# Design review: a minibinder for a Streptomyces condensation domain-containing protein

The target is a condensation domain-containing protein from Streptomyces, possibly a single domain of it.

Target sequence: MVSETPPDDYRLLVPRDWFRIDLCQDRWRPQLKLYADRRAAAHRMPSATRAELWKALRNVTEAGVAKGALEIYLRADTAESAVTPVSLLVSLMATGELPDGGADSLAELLAGRHPAATVTRPEHPAGPAVLVTTAESLDLYVEIPGRRGFLHLSFRIPVSGSTGPMGELCRAIGDSLRWSRT

Starting binder sequence: MSDELRLEARELRAVLKRIDDEGLEEEEEEEEEDPRRRRRRRRRFRSPDGKFEFERVSRRYAGR

The predicted pose of the binder on its target:
């Protein structure tokens, strides 16, 4: 399997109330704006806060697209987040950013880059994995079978943080990753 | 509150286990139409209680 043809795609099991934006299509900005406007209205944000929300979402998403982002999920209306939502950004890591070697080499690299983060090698049914945990983020990297590279699931969990119940949900979402072939 | 999120995580894991153990029947759905583009078919799974779903995203690795 690993030494053969890579999978055609992946699947993730995500709560239905998270808003999904496909970042591979041309018009993702209108979808992101729609989400931002709905969130600002739902939280009755003053205009300065609405602008801050839009700027934050746009900046994260634009940076992600430049680095291989495939899709983003944005949790709708949560008591645990005041301005920016809990989010998941899914990206294909470019080979030029990868160390030689697999998940062990990546874990060493990430631990060096982020000395305050907790870097672990969890068991994952989809393949060798690295999990990087900070107070407000979870970053799961899973090796793509049959090719050099990782799928990167980047969770941001503002305010409530990665170690509480939202972190448990995010870890469950990440644990649902499976590869698929046509 | 926090109990609700933990329950949601357990429910997601239960759905996942069921999928892993029994396999998956996906529903074929048409994506949003654009007259200038080909229609794309996608397959979705929705959990029985409607709380969780996924869709297949083919060809994300293709093209480059």
């Amino acid at each position: 399997m690993v030494s053969e043809t890579p999978p055609d795609d992946y699947r993730l099991l995500v709560p239905r109330d998270w808003f999904r934006i496909d970042l591979c299509q041309d018009r993702w900005r209108p979808q992101l704006k729609l989400y931002a406007d709905r969130r600002a209205a739902a939280h009755r944000m003053p205009s300065a806060t609405r602008a801050e929300l839009w700027k934050a979402l746009r900046n994260v998403t634009e940076a992600g697209v430049a680095k291989g982002a495939l899709e983003i999920y944005l949790r709708a209306d949560t008591a645990e987040s005041a301005v920016t939502p809990v989010s998941l950004l899914v990206s294909l890591m470019a080979t030029g950013e990868l160390p030689d070697g697999g998940a062990d080499s990546l874990a060493e690299l990430l631990a060096g880059r982020h000395p305050a983060a907790t870097v672990t090698r969890p068991e994952h049914p989809a393949g060798p994995a690295v999990l990087v945990t900070t107070a407000e983020s979870l970053d799961l990297y899973v090796e793509i079978p049959g090719r050099r590279g990782f799928l990167h699931l980047s969770f941001r969990i503002p305010v409530s943080g990665s170690t509480g119940p939202m972190g448990e949900l995010c870890r469950a979402i990440g644990d649902s990753l499976r590869w698929s072939r046509t | 509150m926090s109990d609700e999120l933990r329950l949601e995580a357990r429910e997601l894991r239960a759905v996942l286990k069921r999928i892993d153990d029994e396999g998956l029947e996906e529903e074929e759905e048409e994506e949003e139409e654009d007259p200038r583009r080909r229609r794309r078919r996608r397959r979705r799974f929705r959990s029985p209680d409607g709380k969780f779903e996924f869709e297949r995203v083919s060809r994300r690795y293709a093209g480059r």

The structures and all effects on binding are a prediction model's estimates, presumably reasonable but never measured.

Mutant 1 has valine in place of Glu55, a residue on the binder's second strand that forms a salt bridge with the target's Arg20. It is neither a better nor a poorer predicted binder, so the starting design remains the parent sequence. Valine still touches Arg20, and backbone hydrogen bonds appear with the target's Leu12 and Arg16, which may offset the lost charge pair.

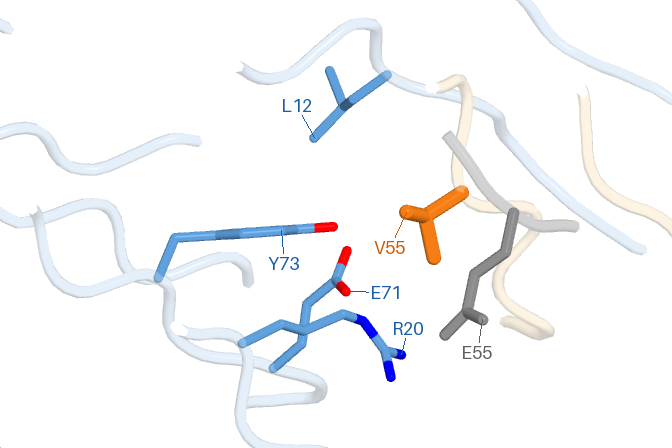
Valine in place of Glu55 near the target's Leu12, Arg20, Glu71 and Tyr73, with the old side chain gray, the new one orange and target residues blue. Dashes in these pictures mark polar contacts in a single prediction; the text follows the consensus of the predictions, so the two can differ.

Mutant 2 puts alanine in place of Val57, also on the second strand, where it only grazes the target's Asp8, Asp9, Tyr10, Arg20 and Glu71. Predicted binding hardly moves, and the mutation is dropped. Alanine makes a backbone hydrogen bond to Asp9, and the binder's Tyr61 reaches Tyr10. With such light contacts, the valine side chain probably has little to lose.

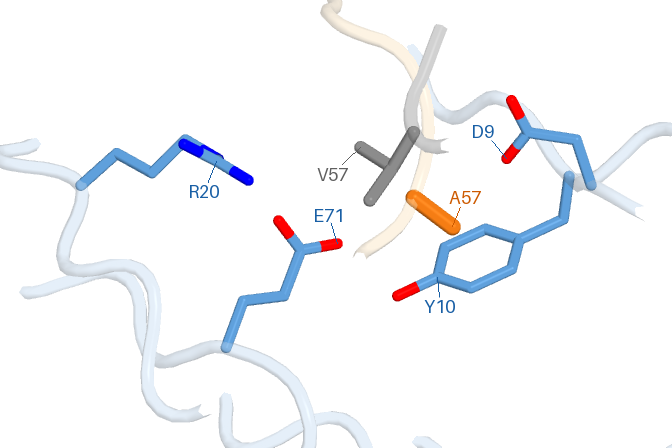
Alanine in place of Val57, with the target's Asp9, Tyr10, Arg20 and Glu71.

Mutant 3 carries methionine in place of Glu8, which extends from the binder's helix to the target's Pro15 and Leu169 and lies near the negatively charged Asp17. This is a better predicted binder and becomes the parent sequence. Methionine keeps both nonpolar contacts without the repulsion, and likely suits this greasy patch better than a carboxylate does. The pose also shifts: the backbone hydrogen bond with the target's Arg16 passes from the binder's Lys51 to its Glu53, and its Arg40 comes near the target's Arg20. Some of the gain may come from that rearrangement.

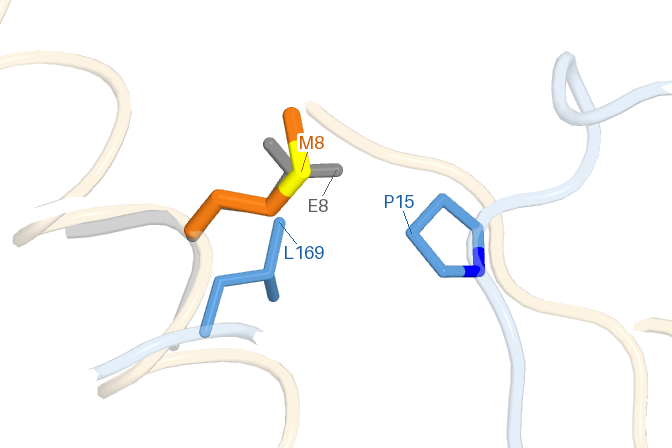
Methionine in place of Glu8, with the target's Pro15 and Leu169.

Mutant 4 tries tyrosine in place of Arg56, a second-strand residue lying against the target's Arg11, positive charge beside positive charge. It is about as good a predicted binder as the parent sequence and is set aside. The ring touches the target's Arg11, Leu12 and Leu13. The contacts do not explain why broader packing and less repulsion bring no benefit.

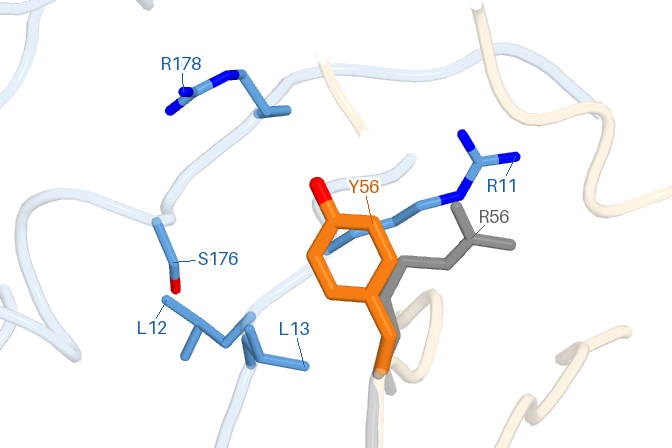
Tyrosine in place of Arg56, with the target's Arg11, Leu12, Leu13, Ser176 and Arg178.

Mutant 5 has tyrosine in place of Arg40, on the binder's first strand, where the arginine presses against the target's equally positive Arg20. The result is a better predicted binder, and Tyr40 joins Met8 in the parent sequence. Tyrosine keeps the contact with Arg20, while the binder's Glu55 gains one with the target's Arg16. An aromatic ring can lie favorably against an arginine, so exchanging repulsion for neutral packing is a plausible cause.

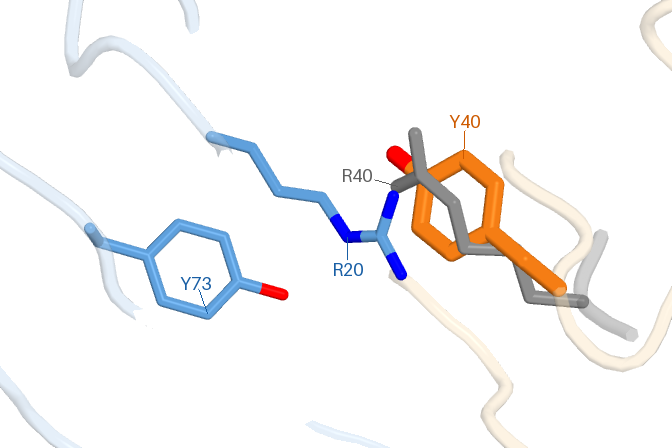
Tyrosine in place of Arg40, with the target's Arg20 and Tyr73.

Mutant 6 introduces glutamate in place of Arg36, a binder loop residue with no lasting hold on the target. The predicted binding is essentially unchanged, and the parent sequence stands. Glutamate finds no partner either, so the charge reversal is probably too far from the interface to matter.

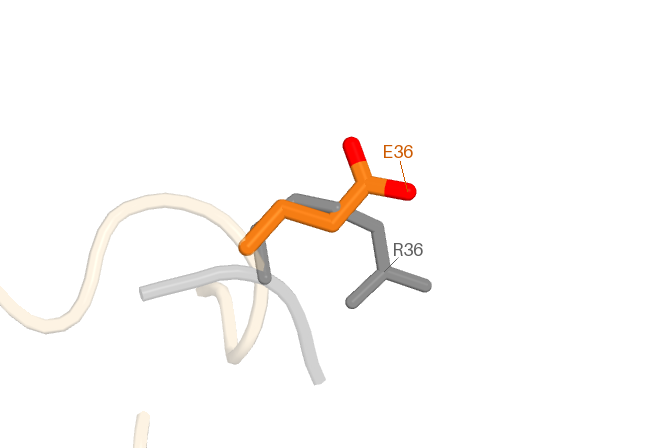
Glutamate in place of Arg36, with no target residue near enough to draw.

Mutant 7 puts aspartate in place of Arg37, the next residue in that loop, which also makes no consistent contact with the target. It comes out level with the parent sequence as a predicted binder and is not kept. The aspartate sits near the target's negative Asp22, and the binder's Arg41 loses a salt bridge with the target's Asp9. Both changes look unfavorable, but these interactions seem to carry little weight.

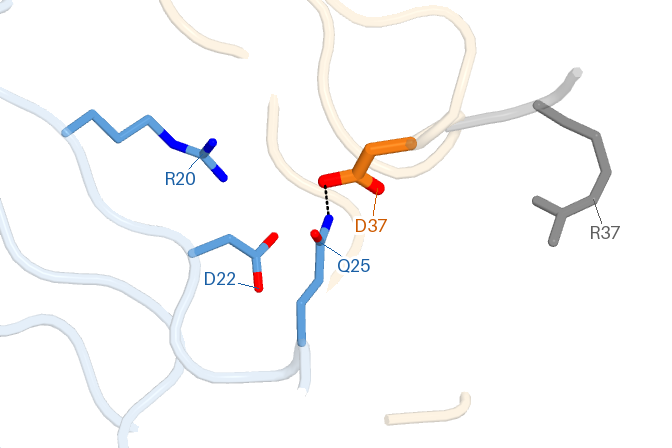
Aspartate in place of Arg37, with the old binder laid onto the new pose and the target's Arg20, Asp22 and Gln25 drawn.

Mutant 8 has proline in place of Arg59. This second-strand arginine shares a backbone hydrogen bond with the target's Tyr10, touches Tyr10 and Glu71, and forms a salt bridge with Asp22 while sitting near the positive Arg20. The mutant is a far poorer predicted binder and is rejected. Of those interactions, only the packing against Tyr10 survives. Next door, the binder's Arg60 loses contacts with the target's Asp8 and Asp9, and its Tyr61 leaves Trp179. Proline has no amide hydrogen and fits poorly within a strand, so it probably breaks the backbone pairing and loosens the residues that follow.

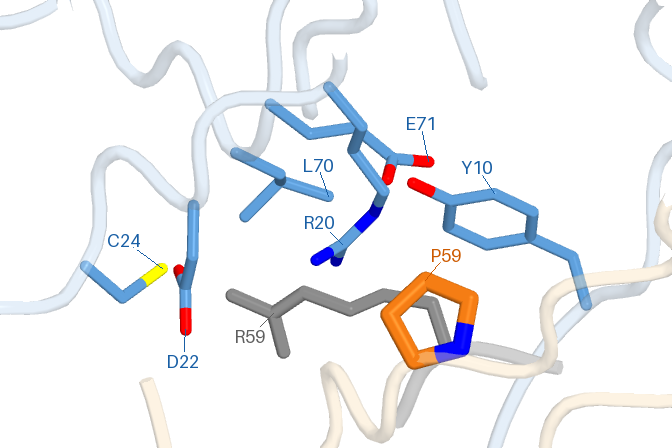
Proline in place of Arg59, with the target's Tyr10, Arg20, Asp22 and Glu71.

Mutant 9 carries phenylalanine in place of Tyr61, just beyond the binder's second strand. The tyrosine nestles among the target's Pro7, Asp8, Asp9, Tyr10, Ile144 and Trp179, hydrogen bonds to the backbone of Pro7 and pairs its own backbone with that of Asp8. The two are comparable predicted binders, so tyrosine stays. Phenylalanine gives up the bond to Pro7, keeps everything else and adds the target's Leu92. The ring appears to matter more than the hydroxyl.

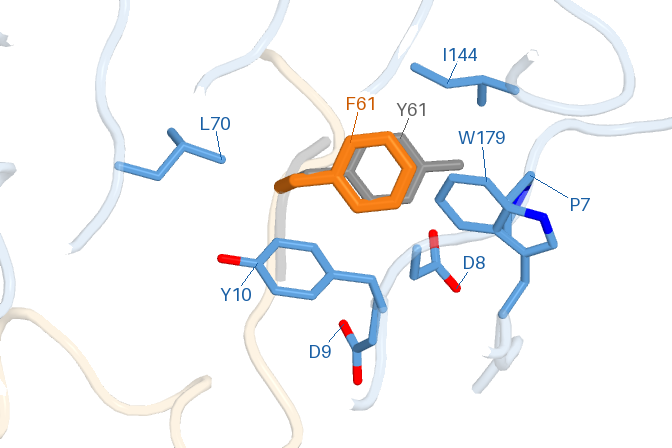
Phenylalanine in place of Tyr61, with the target's Pro7, Asp8, Tyr10, Ile144 and Trp179.

Mutant 10 tries valine in place of Arg59, the binder residue that pairs with the target's Tyr10 and reaches Glu71 and Asp22. It is no better and no poorer a predicted binder, and the parent sequence is retained. Valine loses the salt bridge and the Glu71 contact but preserves both the packing and the backbone hydrogen bond with Tyr10. This suggests that proline's cost comes from the backbone, not from the missing arginine side chain.

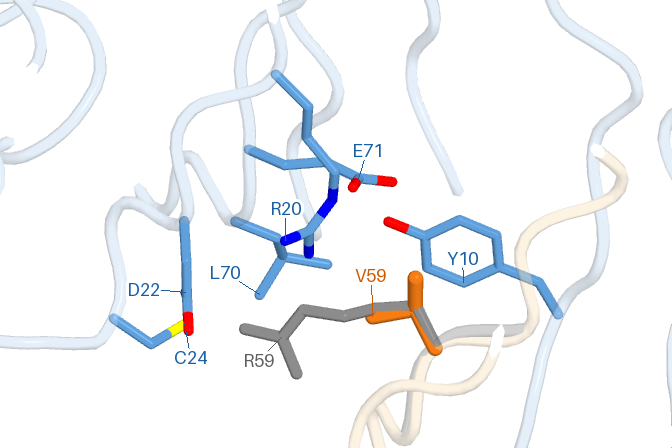
Valine in place of Arg59, with the target's Tyr10, Arg20, Asp22 and Glu71.

Mutant 11 has glutamate in place of Asp20, which forms a salt bridge from the binder's helix to the target's Arg178. Little changes in predicted binding, and aspartate is kept. Glutamate makes the same bridge, so the flexible arginine can apparently accommodate an acid of either length.

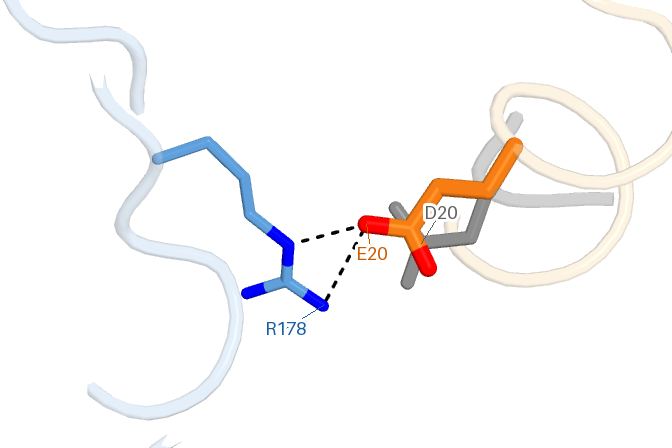
Glutamate in place of Asp20, with the target's Arg178.

Mutant 12 puts phenylalanine in place of Tyr40, the first-strand residue resting against the target's Arg20. As a predicted binder it roughly matches the parent sequence, which keeps its tyrosine. Phenylalanine rests against Arg20 too, implying that the earlier gain depends on removing the charge or supplying a ring, and not on the hydroxyl.

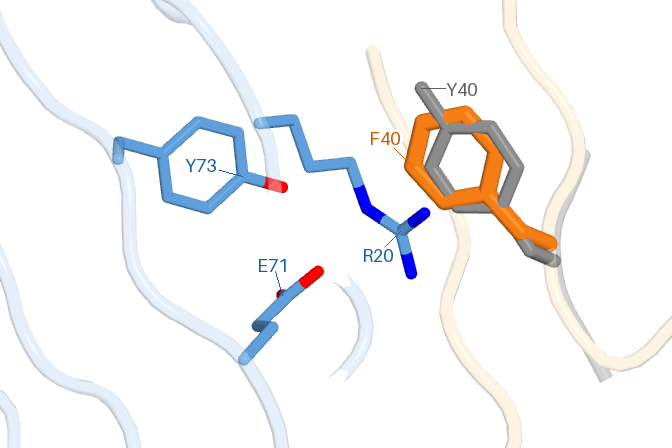
Phenylalanine in place of Tyr40, with the target's Arg20, Glu71 and Tyr73.

Mutant 13 introduces phenylalanine in place of Leu5, near the start of the binder's helix, where it meets the target's Pro165 and Met166. This is a similar predicted binder and is not carried forward. The ring holds both contacts and extends to the target's Arg75, while the binder's Ile19 picks up Leu13. There seems to be room for a larger side chain, though leucine may already cover the useful nonpolar surface.

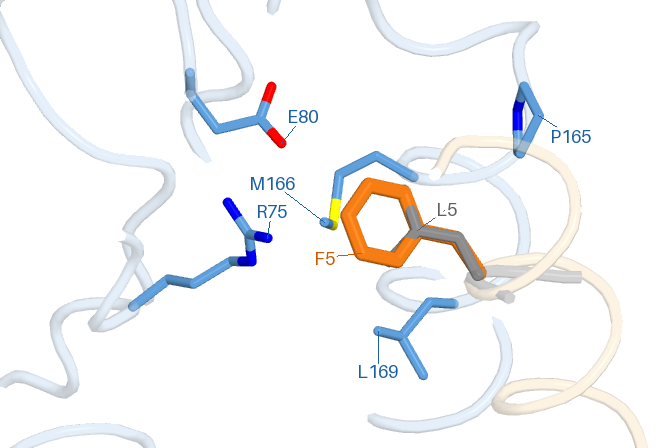
Phenylalanine in place of Leu5, with the target's Arg75, Pro165, Met166 and Leu169.

Mutant 14 has isoleucine in place of Phe45, a first-strand residue that only brushes the target's Leu13. Predicted binding holds steady, as does the parent sequence. Isoleucine makes equally faint contact, and the binder's Arg56 now touches Leu13. Position 45 probably contributes little directly to the interface.

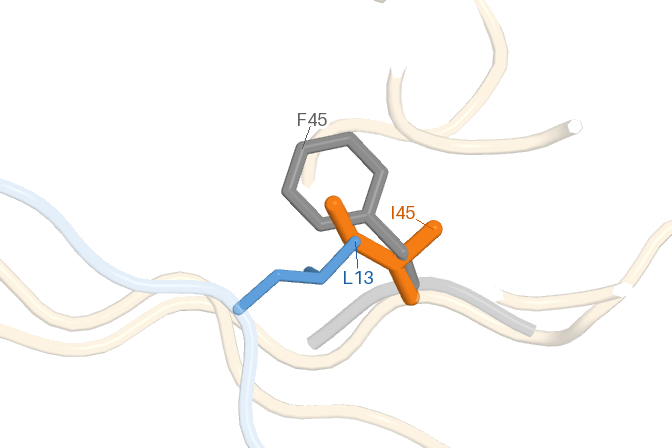
Isoleucine in place of Phe45, with the target's Leu13.

Mutant 15 carries threonine in place of Arg59, whose backbone bonds to the target's Tyr10 and whose side chain meets Glu71 and Asp22. It is an equivalent predicted binder, so arginine remains. Threonine keeps the Tyr10 interactions and hydrogen bonds to Glu71, while the salt bridge with Asp22 goes, as does that between the binder's Arg41 and the target's Asp9. Like valine, threonine suits strands, and the intact backbone pairing is likely what counts.

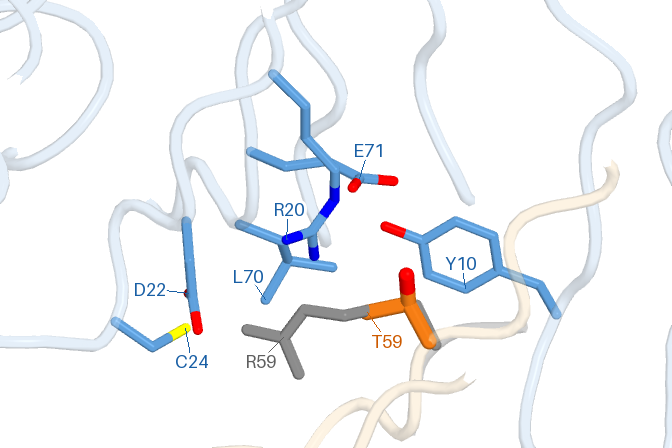
Threonine in place of Arg59, with the target's Tyr10, Arg20, Asp22 and Glu71.

Mutant 16 tries leucine in place of Glu53, a second-strand residue that engages the target's Arg16 through a backbone hydrogen bond, packing and a salt bridge. The parent sequence and the mutant are much alike as predicted binders, and the mutation is left out. Leucine retains the backbone bond and lies along the arginine, so the charge pair appears dispensable.

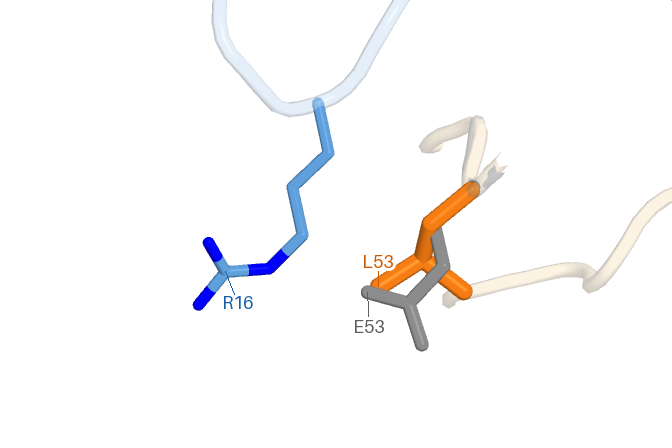
Leucine in place of Glu53, with the target's Arg16.

Mutant 17 has proline in place of Glu53, the binder residue that meets the target's Arg16 with both backbone and side chain. It is a much poorer predicted binder and is discarded. A backbone hydrogen bond with Arg16 persists, but the packing and salt bridge vanish, and the binder's Arg13 no longer rests against the target's Asp175. Since leucine manages without the salt bridge, lost packing or a distorted strand is the likelier cause, although the contacts do not fully explain so large a drop.

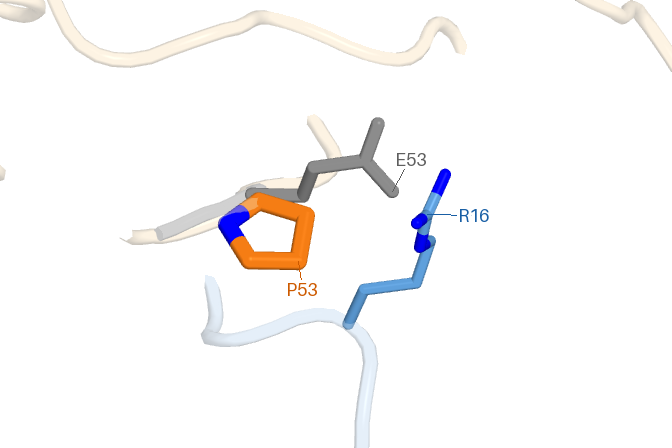
Proline in place of Glu53, with the target's Arg16.

The best design is mutant 5, with methionine in place of Glu8 and tyrosine in place of Arg40. It is a far better predicted binder than the starting design, and its interface is modelled with confidence.

Final binder sequence: MSDELRLMARELRAVLKRIDDEGLEEEEEEEEEDPRRRRYRRRRFRSPDGKFEFERVSRRYAGR

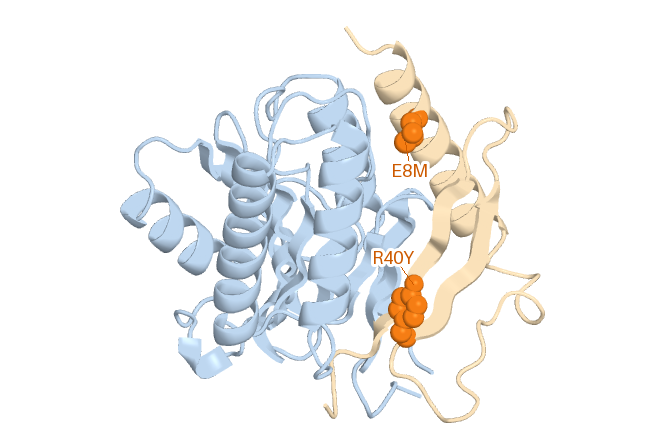
The whole final complex, with the target pale blue, the binder pale orange and the changed side chains, Met8 and Tyr40, as orange spheres.

For this target, the predictions favor a helix with a nonpolar face alongside a strand that pairs with the target's backbone. On the binder's helix, Leu5, Met8, Ala9, Leu12, Val15 and Leu16 cover a surface that includes the target's Leu13, Pro15, Pro165, Met166, Leu169, Ala172 and Ile173. Methionine is preferred to glutamate at position 8, and position 5 accepts leucine or phenylalanine. The binder's Arg6, Arg13 and Asp20 border this face with salt bridges to the target's Glu168, Asp175 and Arg178. Of these three, only position 20 is varied, and either acid serves.

Along the second strand, the binder's residues 53, 55, 57 and 59 make backbone hydrogen bonds with the target's Arg16, Val14, Leu12 and Tyr10, respectively. The side chains tested here have some freedom: glutamate or leucine at 53, and arginine, valine or threonine at 59. Either tyrosine or phenylalanine suits binder position 61, beside the target's Ile144 and Trp179, and position 40, against the target's Arg20.

The predictions argue most strongly against proline at binder positions 53 and 59. They also disfavor glutamate at 8, near the target's Asp17, and arginine at 40, beside its Arg20. Relieving a charge repulsion does not always help, as position 56 shows, and reversing a charge in the binder's loop at 36 or 37 brings no predicted gain.